# Nanobody recognition of a NUDIX hydrolase

The target was a NUDIX hydrolase from the Terrabacteria group: MTVRCIMVFLYKWQNGEPRYLLLKRNPKLGGYWQPVTGFIDEPETNRHAALRELTEETGIEEYERVTDPNHYFFFDMNGTSCSVSVLAVEVTDPPEIEISFEHTECKWLSYEEARQTLYWENNVETLDKLHQQLLAQGKH

The starting binder was a nanobody (VHH): QVQLQESGGGLVQAGGSLRLSCAVSGIDLLLLKMYWYRQAPGKQRELVAIIAYKGKTRYADSAKGRFTISRDNTKNTVYLQMDNLKPEDTAVYYCNARGSWTEYWGQGTQVTVSS

Here is the predicted structure of the unmutated complex.
């Protein structure tokens, strides 16, 4: 049985470079830094789940575009296989982030800072792929 | 360790009401998104209701207008108020909690609606 999950990198352009939002998990939930994550609530699509989780975890309701880095991965969640679909969401001049109780902090970080801050290697690998894609495309 | 325990199921006549409870132990309820699912015999488990971190609720179409999910953080308990029950609501109802790349399930409580 495979549980479906979503990972969302929220980013903005600052001085020609993307900056990424990371959230720190409540210590009771692991205390590590991650992008927006959550479960896909059937029957919603990956895109719908990503945007819903984004709003629930950050309060963001408006965005410029959704970017698909064509990346997914699997991990084991206590004997249950979990598939993680990845999307990225661009914002312009976002409002103050309103974190949920699942998290205790948030930060807008450069690629290098985010790379050093992320706890899970699969998150780092995903960030690397997304970052290269964004640099190749450039700011719109 | 996190445990979810449902209660409040039973036999009820069509048109009646029941309130299900899900007591959560081992973690603060505020840290979780809480779900109710149900499974009728021979059918797939289906979502009934969700209550998210800040109390925002969502309902399956079959539950809208009849069921209400709520929580009491002081009792660390989630509720499902079910009104105007129909025979097709007969199922085992499960409490489900999600957070931190983990998922917790209760053992379920039987609801039987007679015509």
């Amino acid at each position: 049985m495979t549980v479906r999950c979503i990972m969302v990198f929220l980013y903005k352009w600052q001085n020609g470079e993307p900056r990424y939002l990371l959230l720190k998990r409540n210590p009771k939930l692991g205390g590590y830094w991650q992008p927006v994550t959550g479960f896909i609530d059937e029957p919603e699509t990956n895109r719908h789940a990503a945007l819903r989780e984004l709003t629930e975890e950050t309060g963001i309701e408006e965005y410029e575009r959704v970017t698909d880095p064509n990346h997914y991965f699997f991990f084991d969640m206590n004997g249950t296989s979990c598939s993680v679909s990845v999307l990225a969401v661009e914002v312009t001049d976002p409002p103050e982030i309103e974190i949920s109780f699942e998290h205790t902090e948030c930060k807008w970080l450069s690629y290098e800072e985010a790379r050093q801050t992320l706890y899970w290697e699969n998150n780092v690998e995903t960030l690397d792929k997304l970052h290269q894609q964004l640099l190749a495309q450039g700011k719109h | 360790q996190v445990q979810l325990q449902e209660s409040g199921g039973g036999l009820v006549q069509a048109g009646g009401s029941l309130r299900l409870s899900c007591a959560v132990s081992g973690i603060d309820l505020l840290l979780l998104k809480m779900y109710w699912y149900r499974q009728a015999p021979g059918k797939q488990r289906e979502l009934v209701a969700i209550i998210a971190y800040k109390g925002k609720t969502r309902y399956a179409d079959s539950a809208k207008g009849r069921f209400t999910i709520s929580r009491d953080n002081t009792k660390n308990t989630v509720y499902l108020q079910m009104d105007n029950l129909k025979p097709e609501d007969t199922a085992v109802y499960y409490c489900n909690a999600r957070g931190s790349w983990t998922e917790y399930w209760g053992q379920g409580t039987q609801v039987t609606v007679s015509s």

The site on the target included a largely nonpolar set of strand residues (C5, I6, M7, F39, F75, M77, V84), the polar R25, Q34, T37 and E102, and the loop residues K28, L29 and F101. Target D41, E53 and E56 formed an acidic patch beside R52.

Residues are numbered sequentially along each chain, not by an antibody scheme. Every structure and outcome here was computed, and none was measured. Each mutant was made from the incumbent, the best design so far, and compared with it.

## 1. L30→F/Y35→L

Two CDR1 edits added an aromatic ring at one position and removed one at another. The model could not dock the starting nanobody reliably, so neither old residue had assignable contacts. The pair was predicted to be deleterious. The mutant's placement was also uncertain, leaving no structural explanation.

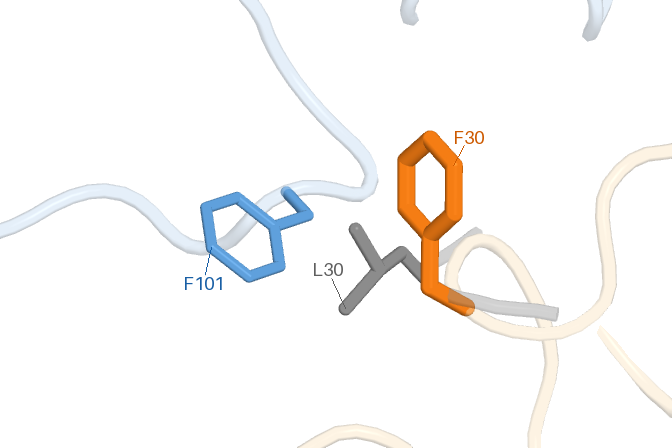
Binder L30→F near target F101, with the old side chain gray, the new one orange and the target residue blue. Each close-up shows one of several predicted models, with close polar atoms joined by dashes; only those that persist from model to model count as bonds in the text.

## 2. L30→F/R58→Y

The same phenylalanine was combined with removal of a CDR2 positive charge, again at residues without known partners. This mutant scored below the incumbent. Its orientation remained doubtful, and neither edit could be singled out.

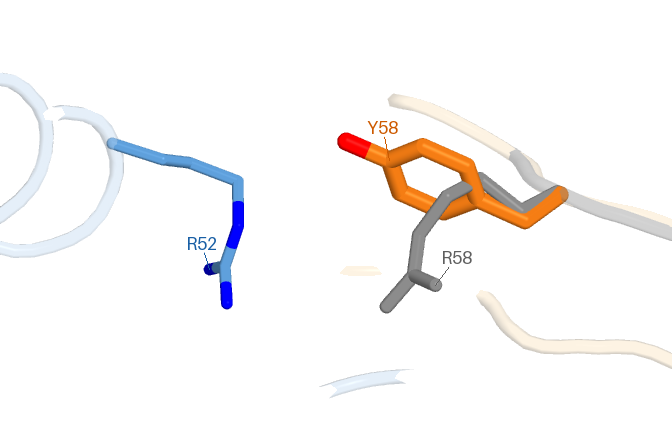
Binder R58→Y near target R52, with the old binder superimposed on the new pose.

## 3. L30→I/S100→N

Binder L30 became its β-branched isomer, and S100 in CDR3 exchanged a hydroxyl for an amide. By the model, the mutant was less likely to bind. No trustworthy interface emerged to show why.

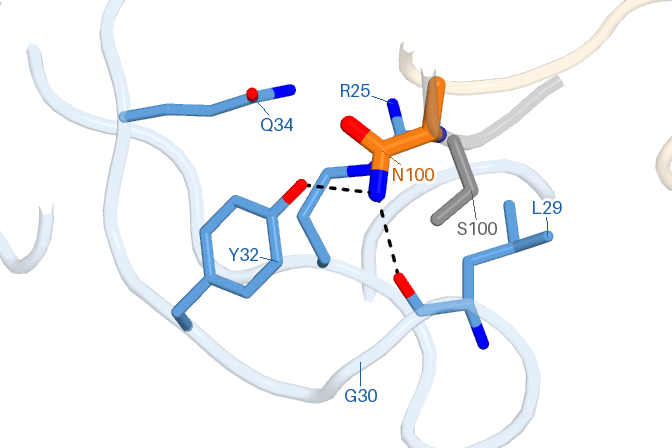
Binder S100→N with target R25, L29, Y32 and Q34.

## 4. S100→T

This edit kept the hydroxyl of binder S100 and added a methyl group beside it. It was predicted to be damaging, although the complex was too uncertain to reveal a cause.

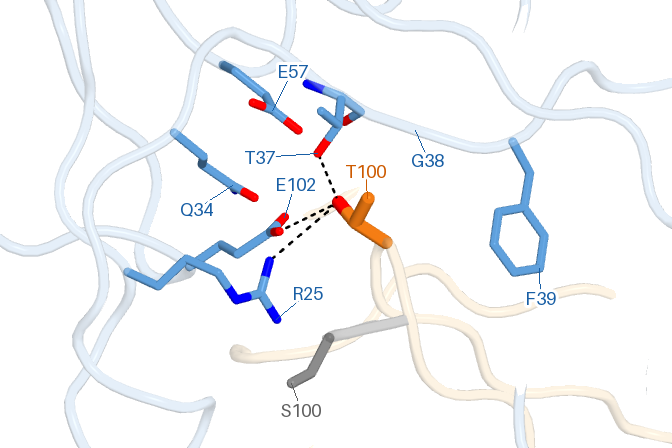
Binder S100→T with target R25, Q34, T37 and F39, the old binder overlaid on the new pose.

## 5. Y53→T

Binder Y53 in CDR2, whose partners were still undefined, gave way to a smaller hydroxyl-bearing residue. The edit was predicted to be neutral. Docking stayed unresolved, and the starting design remained the incumbent.

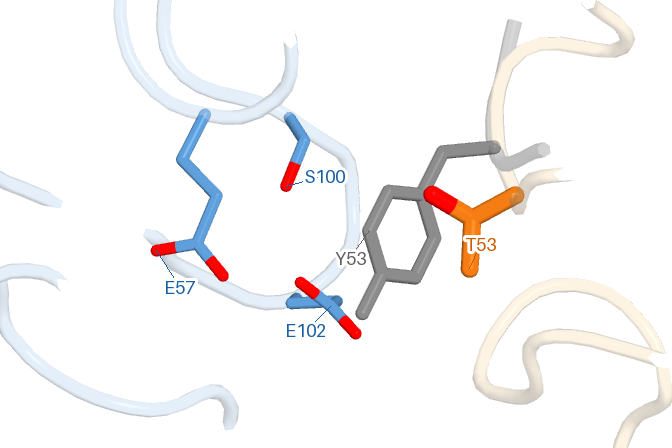
Binder Y53→T with target E57, S100 and E102.

## 6. G99→S

Binder G99 in CDR3, likewise without assignable contacts, acquired a small polar side chain. The mutant scored far above the starting design and became the incumbent.

The model now placed the nanobody with confidence. Binder S99 hydrogen-bonded to target R25 and E102 and rested against L29. A hydroxyl can both accept and donate hydrogen bonds, which suits a position near an arginine and a glutamate. Replacing glycine may also have restrained the loop in a useful conformation.

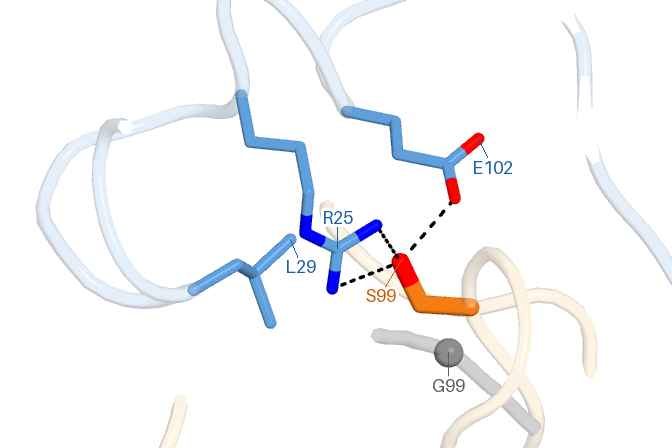
Binder G99→S with target R25, L29 and E102.

## 7. Y35→K/R98→K

Lysine replaced two binder residues that met target D41. Y35 had touched it and hydrogen-bonded to it, while R98 had formed a salt bridge with it and lain against target F39. The pair was predicted to be strongly deleterious.

A well-defined complex was lost. Positive charge alone apparently could not replace the shape and hydrogen-bonding geometry of the original pair.

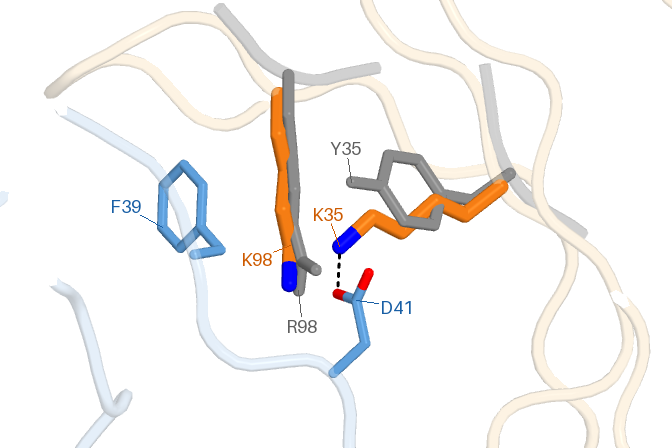
Binder Y35→K/R98→K with target F39 and D41.

## 8. Y53→T/W101→F

Two aromatic residues were made smaller. Binder Y53 had touched target S100 and E102, hydrogen-bonding to the latter. Binder W101 had occupied a pocket formed by target C5, I6, M7, T37, G38, F73, F75 and V84, with hydrogen bonds to the I6 and G38 backbone. The combination was predicted to be beneficial, and both edits were carried forward.

Binder F101 kept the pocket contacts except F73, without the hydrogen bonds, and T53 still touched target E102. Binder L31 and K54 gained contacts with target L29 and S100, respectively. The smaller residues may have let the loops settle closer, but neither edit was isolated in this background.

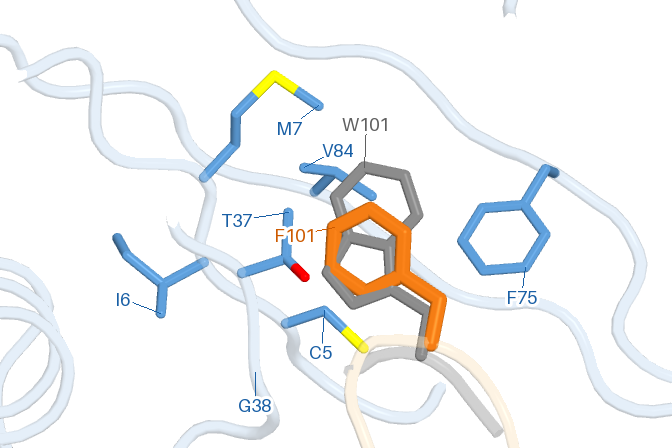
Binder W101→F among target C5, I6, M7, T37, G38, F75 and V84.

## 9. T102→V

Binder T102, which only grazed target F39 and M77, exchanged its hydroxyl for a methyl group. The mutant scored about level with the incumbent and was not adopted. Valine made the same marginal contacts, suggesting that polarity mattered little here.

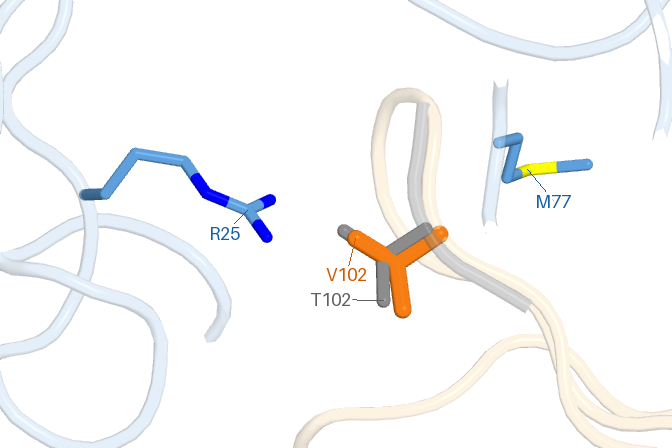
Binder T102→V with target R25 and M77.

## 10. I50→Y/S99→F

Aromatic rings replaced binder I50, which lay against target D41, and binder S99, which hydrogen-bonded to target R25 and E102 and touched L29. By the model, this mutant was far less likely to bind.

It could no longer be docked reliably. Phenylalanine lacks serine's hydroxyl and may have crowded that polar site, although the tyrosine could also have contributed.

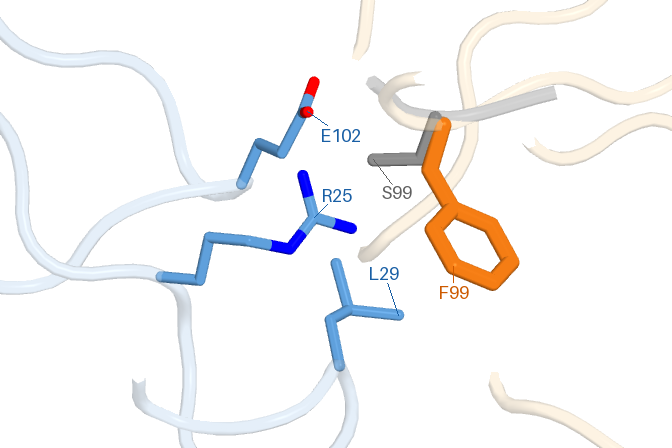
Binder S99→F with target R25, L29 and E102.

## 11. R98→D/F101→H

Binder R98, resting on target F39, had its charge reversed, and the pocket residue, binder F101, became a smaller, polar ring. The edits were predicted to be severely damaging.

No dependable pose remained. Aspartate might have been repelled by target D41, and histidine is costly to desolvate in a nonpolar pocket; either could have caused the loss.

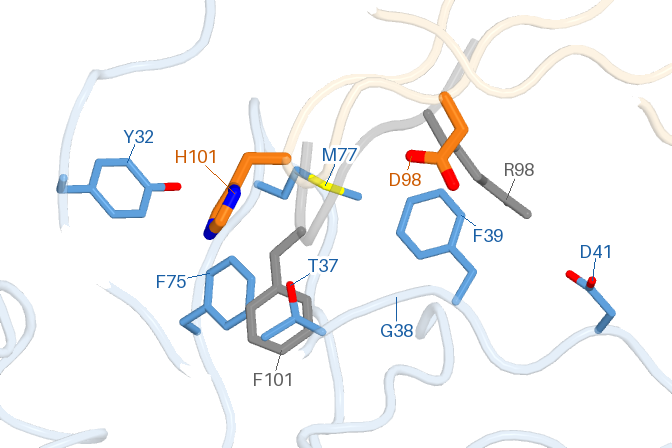
Binder R98→D/F101→H with target T37, F39, D41, F75 and M77.

## 12. R98→K/E103→Q

Binder R98 and E103 both leaned on target F39. One edit preserved a positive charge, and the other removed a negative one. The mutant scored above the incumbent and replaced it.

Both new residues retained the contact with target F39, and Q103 also reached target M77. A neutral amide plausibly suited this nonpolar surface better than a carboxylate, though the edits were not separated. The acceptance of K98 here cast suspicion on Y35→K in mutant 7, albeit in a different background.

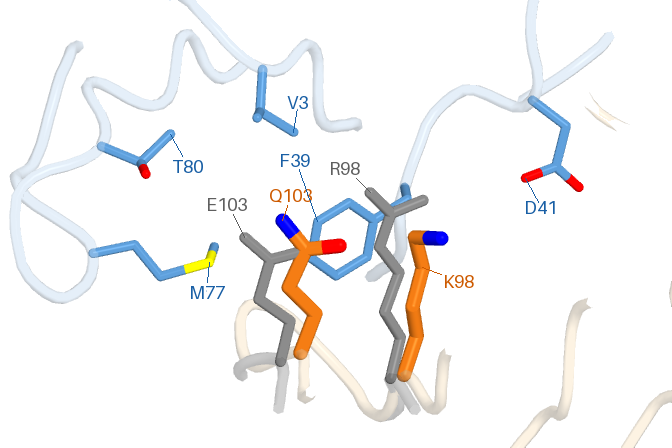
Binder R98→K/E103→Q with target V3, F39, D41, M77 and T80.

## 13. S99→D/S100→G

Both CDR3 serines were replaced. Binder S99 had hydrogen-bonded to target R25 and E102, and binder S100 to target Q34 and T37. The pair was predicted to be highly deleterious.

D99 formed a salt bridge with target R25 and touched L29, but G100 only skimmed the surface. Among other shifts, binder I27 lost contact with target L29. The new ion pair apparently could not repay the lost hydrogen bonds, and glycine may have loosened the loop.

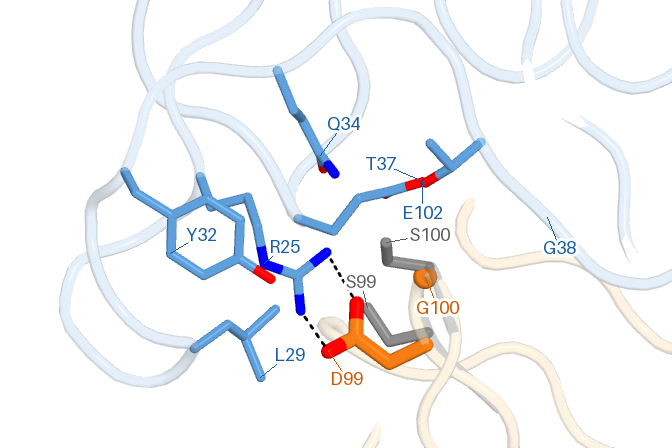
Binder S99→D/S100→G with target R25, L29, Q34, T37 and E102.

## 14. I50→K

A positive charge was introduced at binder I50, which had contacted target D41. The edit was predicted to be neutral and was not retained.

K50 formed salt bridges with target D41 and E56 but approached the positive R52. Binder K33 and R58 lost their bridges to target D41, while K33 gained one to E57. The lysine seemed to redistribute ion pairs in a patch that was already well served.

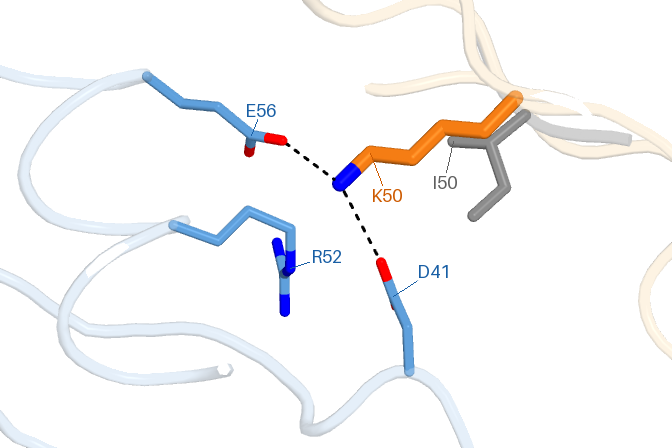
Binder I50→K with target D41, R52 and E56.

## 15. K33→E/F101→L

The charge was reversed at binder K33, which had bridged to target D41, E53 and E56 close to R52, and leucine replaced binder F101 in the pocket. This mutant scored far below the incumbent.

E33 faced the like charges of target E53 and E56. L101 touched target C5, T37, G38 and F75 but missed I6, M7 and V84. Repulsion and an underfilled pocket were both plausible causes.

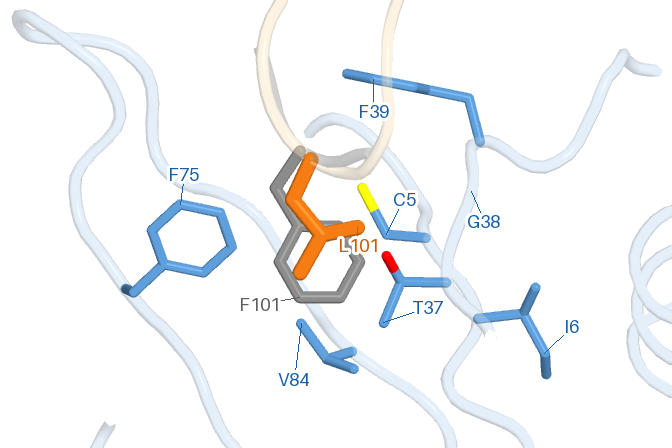
Binder F101→L with target C5, I6, T37, G38, F75 and V84.

## 16. F101→I/T102→N

Isoleucine replaced the pocket-filling binder F101, and asparagine replaced T102 at the fringe of target F39 and M77. The model rated this mutant much less likely to bind.

I101 retained only target F75, whereas N102 remained peripheral. Lost pocket packing was the likelier explanation, although neither edit was tested alone.

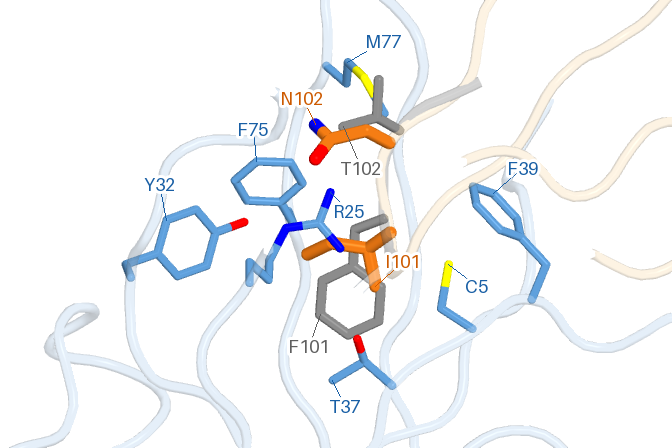
Binder F101→I/T102→N with target C5, R25, T37, F39, F75 and M77.

## 17. L30→I/T102→V

Two edits of conserved size were made at binder L30, which rested on target F101, and binder T102, which brushed target F39 and M77. They were predicted to be tolerated without benefit, so the incumbent stood.

I30 kept its contact, and V102 packed against target M77 and N78, while binder F101 lost target I6. These small changes may have offset each other.

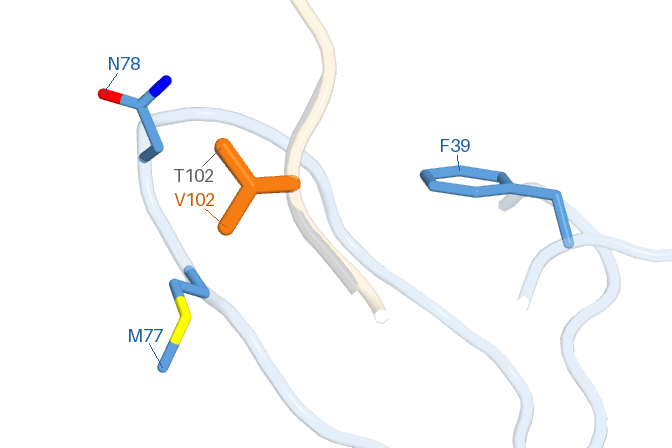
Binder T102→V with target F39, M77 and N78.

## 18. T102→V

The valine edit recurred alone, now in the incumbent carrying K98 and Q103, where T102 still scarcely reached target F39 and M77. It was predicted to be neutral and was not kept. V102 again met target M77 and N78, suggesting that extra contact at this edge was worth little.

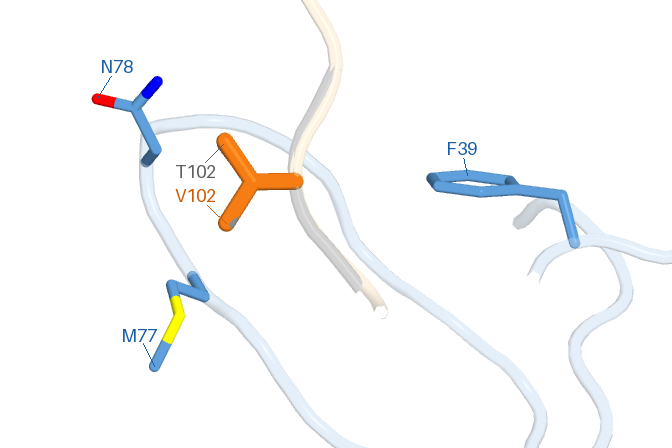
Binder T102→V beside target F39, M77 and N78.

## The final design and what the target favored

The best design was mutant 12, which carried Y53→T/R98→K/G99→S/W101→F/E103→Q: QVQLQESGGGLVQAGGSLRLSCAVSGIDLLLLKMYWYRQAPGKQRELVAIIATKGKTRYADSAKGRFTISRDNTKNTVYLQMDNLKPEDTAVYYCNAKSSFTQYWGQGTQVTVSS

It scored far above the start, and its interface was predicted with confidence.

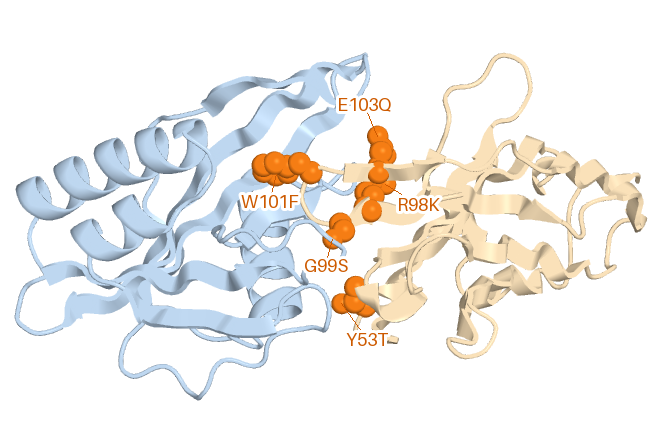
The final complex, with the target pale blue, the binder pale orange and side chains that differ from the start as orange spheres.

The predictions favored an interface centered on CDR3. Serine at binder position 99, hydrogen-bonded to target R25 and E102, gave the only gain traceable to a single edit. Binder S100 extended the polar network to target Q34 and T37. Position 101 suited a large hydrophobic aromatic ring in the strand pocket, while K98 and a neutral Q103 covered target F39, the latter also reaching M77.

Around this core, the modelled interface set binder K33 and R58 against the acidic patch, with Y35 hydrogen-bonded to target D41. Aliphatic binder residues I27, L30 and L31 covered target L29 and F101, and binder D28 paired with target K28.

The predictions disfavored mutants with acids at binder positions 33 or 98, lysine at 35, bulk or negative charge at 99, glycine at 100, or histidine, leucine or isoleucine at 101, although each of these warnings came from paired edits. Neither extra positive charge at 50 nor valine at 102 brought a predicted gain. The model favored keeping the pocket filled, the serine hydrogen bonds intact and the acidic patch matched by positive side chains.